# Stepwise redesign of a nanobody against a SnoaL-like protein

The target, a SnoaL-like domain-containing protein from Flavobacteriaceae: MNKTVKDIVRSFYKTDLIHNTEAFSEYLHPEIELYWNSSFGFNKKDFNDIKAMFHEMALSFETLRCEISHLIAEGDTVTVRHTYFVQTIEAPDKEEPIAHFITIWELKNDKLYKGYQISQQGDNAPESIMSFISK

The starting nanobody: QVQLVESGGGLVQPGGSLRLSCAASGFTLSDKYASWVRQAPGEGFEWVSSISSYGTTDDGDSAKGRFTTSRDDAKNTLYLQMSNLQPEDTGVYYCATRETIEYFGLKYSWGQGTQVTVSS

Predicted complex (target, then binder):
Amino acid sequence: MNKTVKDIVRSFYKTDLIHNTEAFSEYLHPEIELYWNSSFGFNKKDFNDIKAMFHEMALSFETLRCEISHLIAEGDTVTVRHTYFVQTIEAPDKEEPIAHFITIWELKNDKLYKGYQISQQGDNAPESIMSFISK
Amino acid sequence: QVQLVESGGGLVQPGGSLRLSCAASGFTLSDKYASWVRQAPGEGFEWVSSISSYGTTDDGDSAKGRFTTSRDDAKNTLYLQMSNLQPEDTGVYYCATRETIEYFGLKYSWGQGTQVTVSS
Repeated sequence: MNKTVKDIVRSFYKTDLIHNTEAFSEYLHPEIELYWNSSFGFNKKDFNDIKAMFHEMALSFETLRCEISHLIAEGDTVTVRHTYFVQTIEAPDKEEPIAHFITIWELKNDKLYKGYQISQQGDNAPESIMSFISK
Repeated sequence: QVQLVESGGGLVQPGGSLRLSCAASGFTLSDKYASWVRQAPGEGFEWVSSISSYGTTDDGDSAKGRFTTSRDDAKNTLYLQMSNLQPEDTGVYYCATRETIEYFGLKYSWGQGTQVTVSS
């Protein structure tokens, strides 16, 4: 039962994070730190901050789906290029990209321990979407 | 104090037309992604149409060819021009705006809704 670090990261992003409160202790190290940069600036998120963020997303979105374009590992470090798609409460039959990400995870004891993330806010331009989800 | 107020609903015969208005106060409407959403009794929300801050419209399947969404920036008002209305268009029509806040949360403002009834 040896999961690779890539398997762990893939499993985390395939989990329904806005509806499954048990996922966070399964995948996140209790001392996790996520260093996140976006057009909103820099923010550091700990375990409870990450949990609260997905709870807040659950108030806005009916679904959250991750599309992974690239997943690359070296040792206990994993780089993932991914896009979150959502269905918003006012448009439940329409998926749209909320954000595109590149994240570097360092794992400790088979859990996500340090994250270094950059993101770009999604838009509905088809060429943009296809560029981000292409493998 | 943010407020959206819809008006222009009413009773119409099949094939008729209505123009809905959504007056915004407490913020600049053109800064937001704005939508018309409807709800028939006992059903969930159905997306009707949206207009981006850049003025680009996007229409749901039920609206294509019949409804036109527009915005008057001087009046801070969103409009939905509906034509060839059918009984299936009956419902409460809501105006909604959203903006992305930190880390991909959405902040919504909703109006109270205006009733549209299409019956013979």

The site comprised target strands bearing W36, I98, A99, F101 and Q121, a helical stretch including M53 and S60, and loops carrying F40, F61 and I89 through K94. The binder engaged it mainly through CDR3, helped by D58 in CDR2 and framework residues V37, W47 and W110. Residues are numbered sequentially along each chain, not by an antibody convention.

All structures and effects on binding were computed, not measured, and may be mistaken. Each step was made on the running best and compared with it, beginning with the starting nanobody.

1. The CDR3 replacement E102L was predicted to be strongly deleterious and was discarded. The glutamate had only grazed target F40, and the leucine variant could not be placed reliably on the target. So marginal a contact did not explain so large an effect.

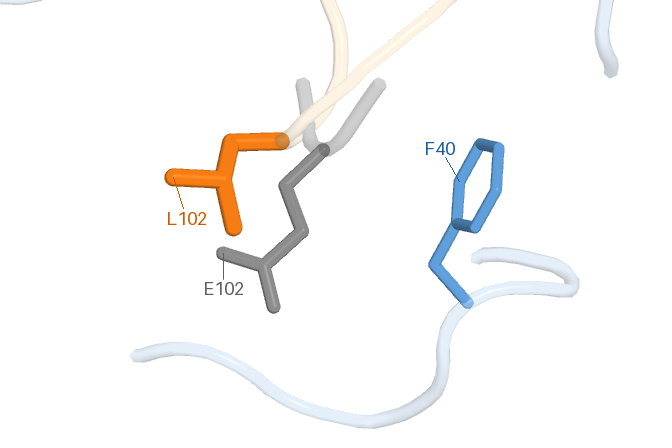
E102L is shown near target F40, with the old side chain gray, the new one orange and target residues blue. Throughout, dashed lines are the polar contacts of just the one model drawn; the description keeps to bonds found in a majority of the models.

2. With Y103F and F104L together in CDR3, predicted binding was weaker, and neither was kept. Binder Y103 had packed against target W36, N43, K45 and M53 and hydrogen-bonded to N43, while F104 lay against target W36, I98, A99 and F101. The pair removed a hydroxyl and a neighboring ring, but the variant's pose was uncertain and their effects could not be separated.

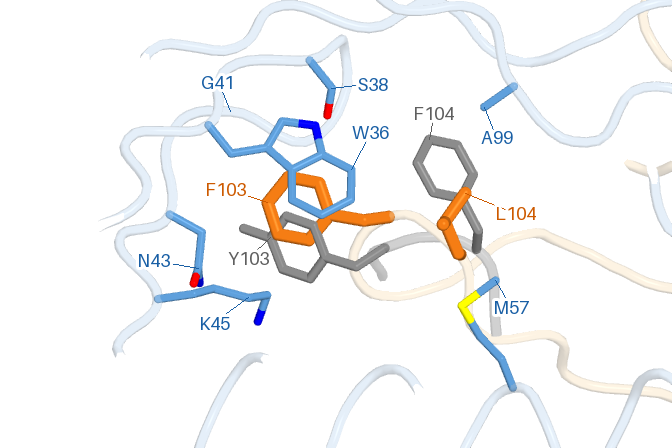
Y103F and F104L are shown with target residues including W36, N43, K45 and A99.

3. The variant carrying I101Y in CDR3 was expected to be a weaker binder and was set aside. Isoleucine had made only glancing contact with target F40, and no dependable pose emerged with tyrosine. The bulky ring may have been difficult to accommodate.

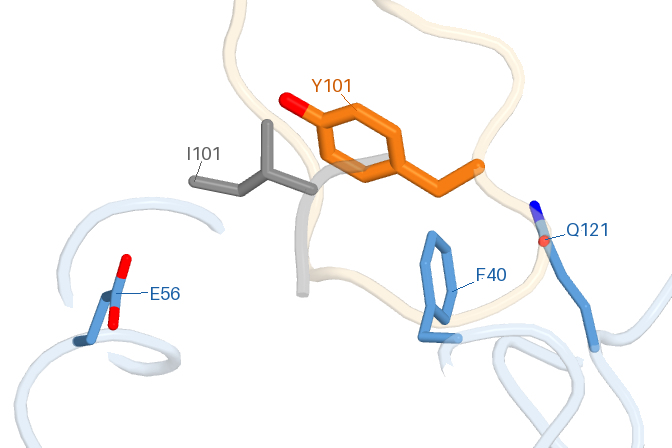
I101Y is laid onto the earlier design's pose, with target F40, E56 and Q121.

4. T100Q and G105I, both in CDR3, gave stronger predicted binding, and this variant became the running best. Glutamine kept threonine's hydrogen bond to target Q121 and packed against target I98 in place of F40. Binder G105 had scarcely reached target S60, whereas isoleucine supplied a side chain that rested on E56. Nearby, binder Y103 moved from target N43 and K45 toward S38, F40 and A99, and binder F104 lost contact with A99. Added packing and a resettled loop may have helped, but neither replacement could be credited alone.

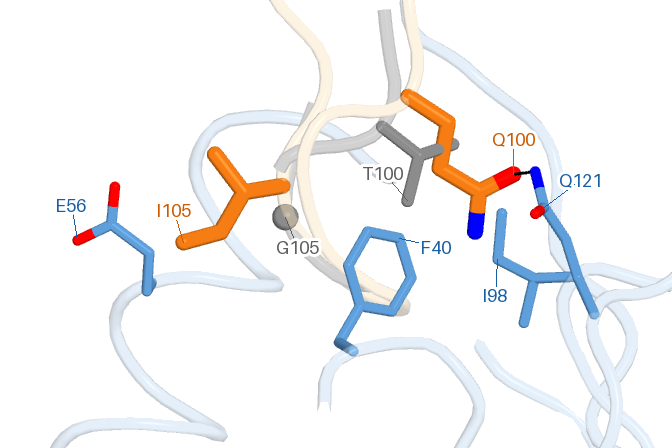
T100Q and G105I are shown with target F40, E56, I98 and Q121.

5. Combining I101Y with Y103K made predicted binding much weaker, so both were dropped. Binder I101 still only brushed target F40, but Y103 had been lying against target W36, S38, F40, A99 and S119 through Q121, with hydrogen bonds to the S119 and Q121 backbone. The variant had no reliable pose. A charged lysine plausibly suited this largely nonpolar patch poorly, although I101Y had already been unfavorable alone.

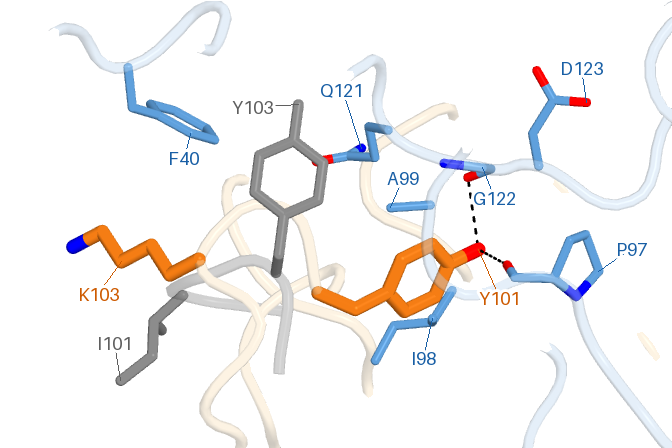
I101Y and Y103K are shown with target residues including F40, I98, A99 and Q121.

6. I101M was predicted to be neutral, and the running best stood. Methionine, like isoleucine, hardly met target F40, while binder L106 lost contact with target T88. Position 101 apparently tolerated a flexible nonpolar chain without gaining from it.

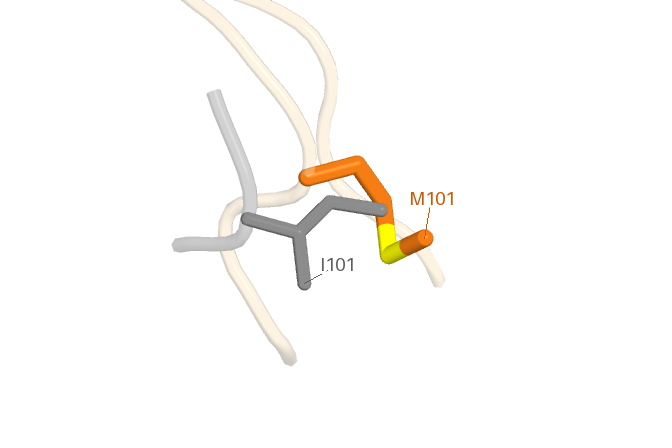
I101M is shown, with no target residue close enough to be drawn.

7. The CDR3 pair L106F and Y108F was predicted to be deleterious and was not retained. At 106, phenylalanine kept target S60 and F61 and exchanged T88 for I98. At 108, the ring stayed against target I89 and E90 and reached S60, but the hydrogen bond to E90 disappeared with the hydroxyl. That loss was a plausible cause, although binder Q100 and Y103 also shifted their contacts.

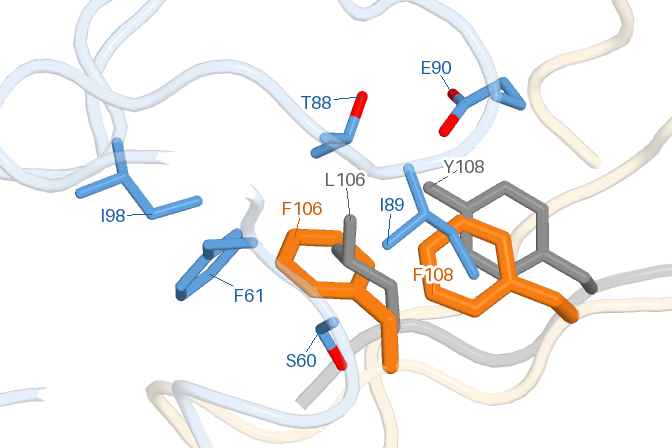
L106F and Y108F are shown with target S60, F61, T88, I89, E90 and I98.

8. D58E in CDR2 left predicted binding about the same and was not adopted. The longer acid preserved the salt bridge to target K94 and added packing and a hydrogen bond with target N124. Elsewhere, binder Y103 gained a hydrogen bond to target S119, and binder L106 lost target T88. The new contacts brought no evident net benefit.

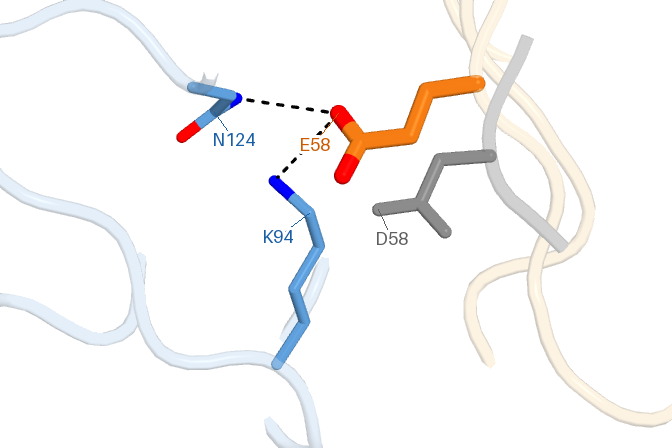
D58E is shown with target K94 and N124.

9. With Y103I, the nanobody was expected to be a stronger binder, and it became the running best. Isoleucine retained the packing against target W36, S38, F40 and A99 but gave up tyrosine's reach to S119 through Q121, including the backbone hydrogen bonds. A compact, branched side chain may have fitted the nonpolar patch better. Hydrogen bonds can be worth little when their partners must first shed water.

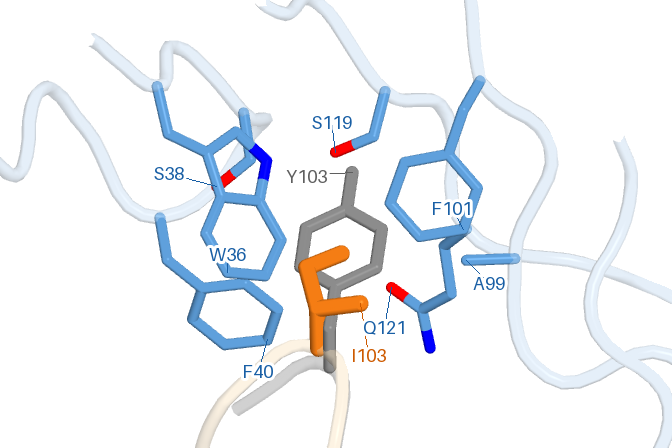
Y103I is shown with target residues including W36, S38, F40, A99 and Q121.

10. Predicted binding was essentially unchanged by K107R in CDR3, and lysine stayed. Neither side chain made a persistent contact with the target, consistent with the small effect of exchanging one positive residue for another.

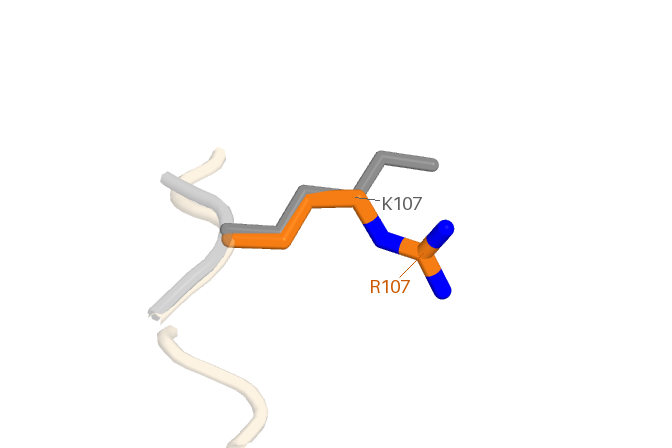
K107R is shown, with no target residue near enough to appear.

11. S35R in CDR1, together with I101L, was predicted to be strongly deleterious, and both were rejected. Binder S35 had only skimmed target E90, as I101 had target F40, and the variant yielded no trustworthy pose. Arginine might have paired with E90, but its bulk may have been unwelcome. The leucine's share of the effect remained unknown.

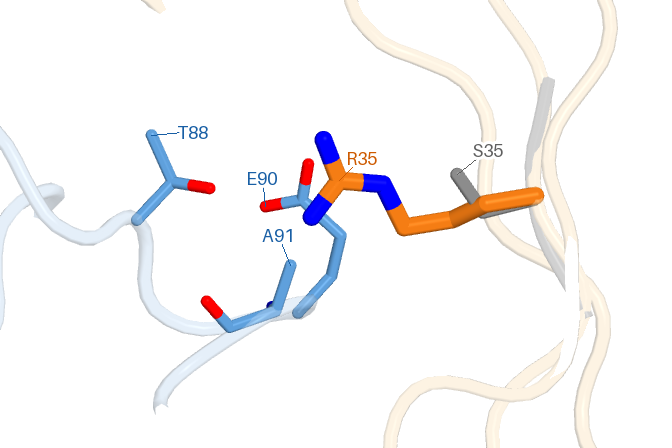
S35R is laid onto the earlier design's pose, with target T88, E90 and A91.

12. For D58W with I103L, predicted binding was weaker, and the running best was unchanged. Tryptophan packed against target N124 but could not maintain the salt bridge to K94. Leucine kept target W36, F40 and A99 while trading S38 for F101. The lost charge pair was a reasonable suspect, though leucine's different shape could also have contributed.

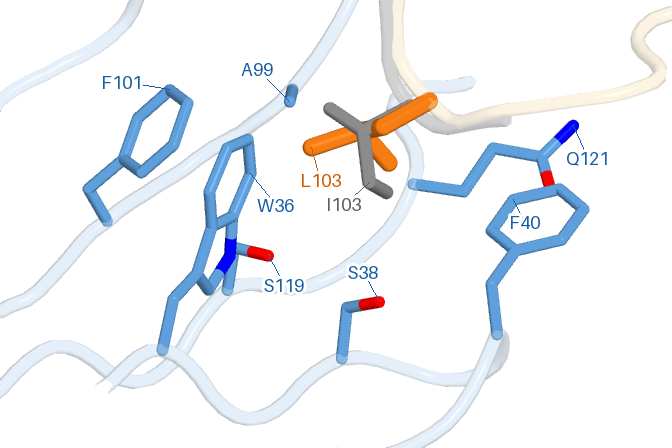
I103L is shown with target residues including W36, S38, F40, A99 and F101.

13. The variant with R98T in CDR3 was expected to be a much weaker binder and was abandoned. The arginine had formed salt bridges with target E90 and E96 and a hydrogen bond to T88. With short, uncharged threonine, the complex could not be modelled with confidence, suggesting that this charge pairing anchored the binder.

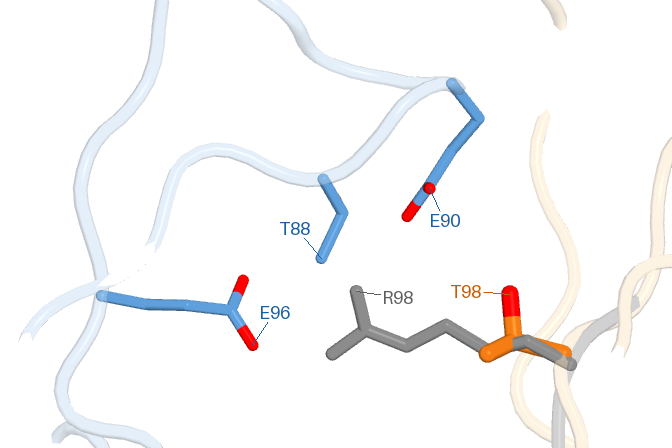
R98T is laid onto the earlier design's pose, with target T88, E90 and E96.

14. Y33L in CDR1 was predicted to be beneficial and was carried forward in the new running best. Tyrosine had hydrogen-bonded to target K94, whereas leucine only lightly touched target E90. The contacts did not account for the improvement, though a smaller residue may have eased the fit against this loop.

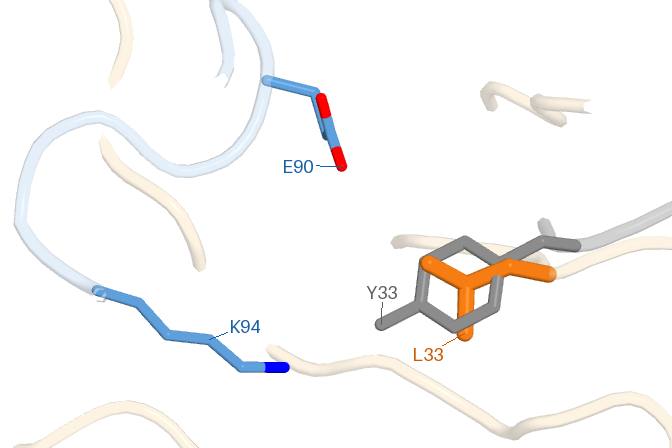
Y33L is shown with target E90 and K94.

15. S35F made predicted binding much weaker, and serine was retained. The ring packed against target E90, which serine had merely grazed, and binder W47, Y54 and Q100 gained contacts. However, binder R98 lost its hydrogen bond to target T88, F104 left target F61, and I105 left target E56. Bulk at 35 appeared to disturb the seating of CDR3.

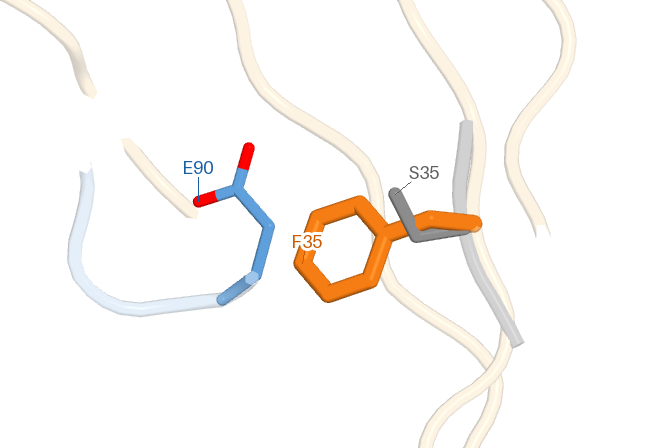
S35F is shown near target E90, with the old binder laid onto the new pose.

16. The pair S35E and L106I was predicted to be strongly deleterious and was discarded. Glutamate brushed target K94 in place of E90, and isoleucine kept target F61 while exchanging S60 for I98. Binder V37 lost target E90, R98 lost its bond to target T88, and E102 lost target F40. A larger, acidic residue near E90 could have both crowded and repelled that loop, but the replacements were not tested separately.

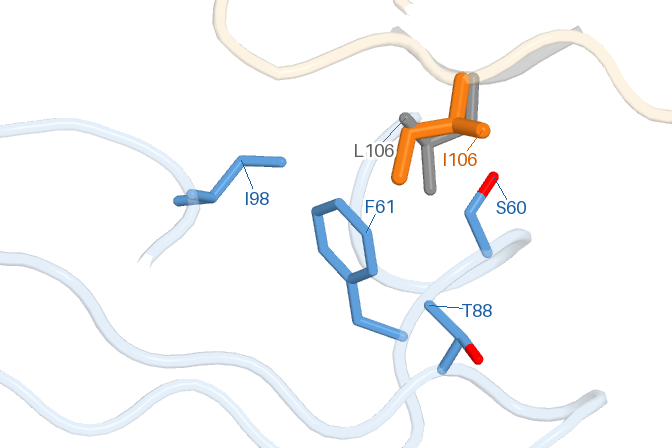
L106I is shown with target S60, F61, T88 and I98.

17. With F104L and L106F together, predicted binding was stronger, and both were kept. L104 retained phenylalanine's packing against target W36, M53, M57, Y84, I98 and F101 but released F61. F106 held target F61 and gained T88 and I98 while leaving S60, which binder Y108 now reached. Binder R98 again lost its bond to T88, so that bond was evidently dispensable. Moving the ring from 104 to 106 may have filled the hydrophobic surface better. Each replacement had appeared in an unfavorable pair earlier, in steps 2 and 7, so its value probably depended on its neighbors.

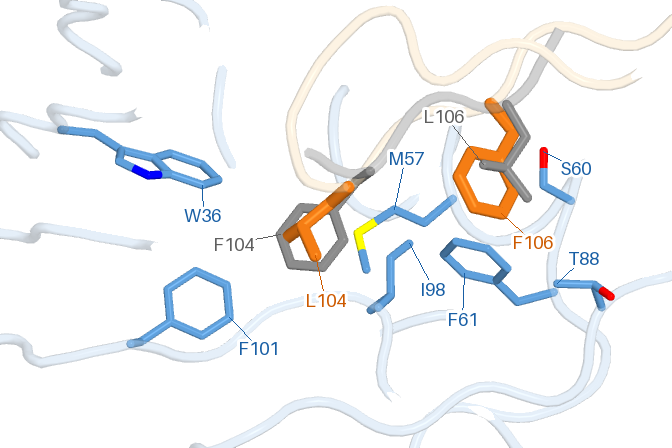
F104L and L106F are shown with target W36, M57, S60, F61, T88, I98 and F101.

The best design overall carried Y33L, T100Q, Y103I, F104L, G105I and L106F. It had a confidently modelled interface and was expected to be a much stronger binder than the starting nanobody.

Its sequence was: QVQLVESGGGLVQPGGSLRLSCAASGFTLSDKLASWVRQAPGEGFEWVSSISSYGTTDDGDSAKGRFTTSRDDAKNTLYLQMSNLQPEDTGVYYCATREQIEILIFKYSWGQGTQVTVSS

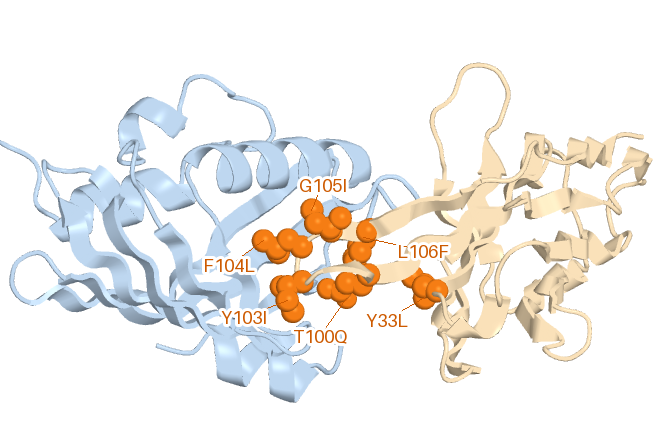
The whole final complex is shown with the target pale blue, the binder pale orange and the side chains that differ from the start as orange spheres.

For this target, the predictions favored a hydrophobic CDR3 stretch flanked by polar anchors. Binder position 103 suited a compact isoleucine against target W36 and F40. Leucine at 104 and phenylalanine at 106 worked as a pair across target M57, F61, I98 and F101. Glutamine at 100, bonded to target Q121, and isoleucine at 105, against target E56, were likewise favored together.

The anchors were arginine at binder position 98 for target E90 and E96, an acid at 58 for target K94, and tyrosine at 108 for target E90, with the clearest evidence for the arginine. Binder V37, W47 and W110 packed against the same target loop, beside which leucine was preferred to tyrosine at 33.

The predictions argued against enlarging binder S35, placing tyrosine at 101, exchanging E102 for leucine or removing the charge at 98. Less certainly, they disfavored lysine at 103 and loss of the acid at 58 or the hydroxyl at 108.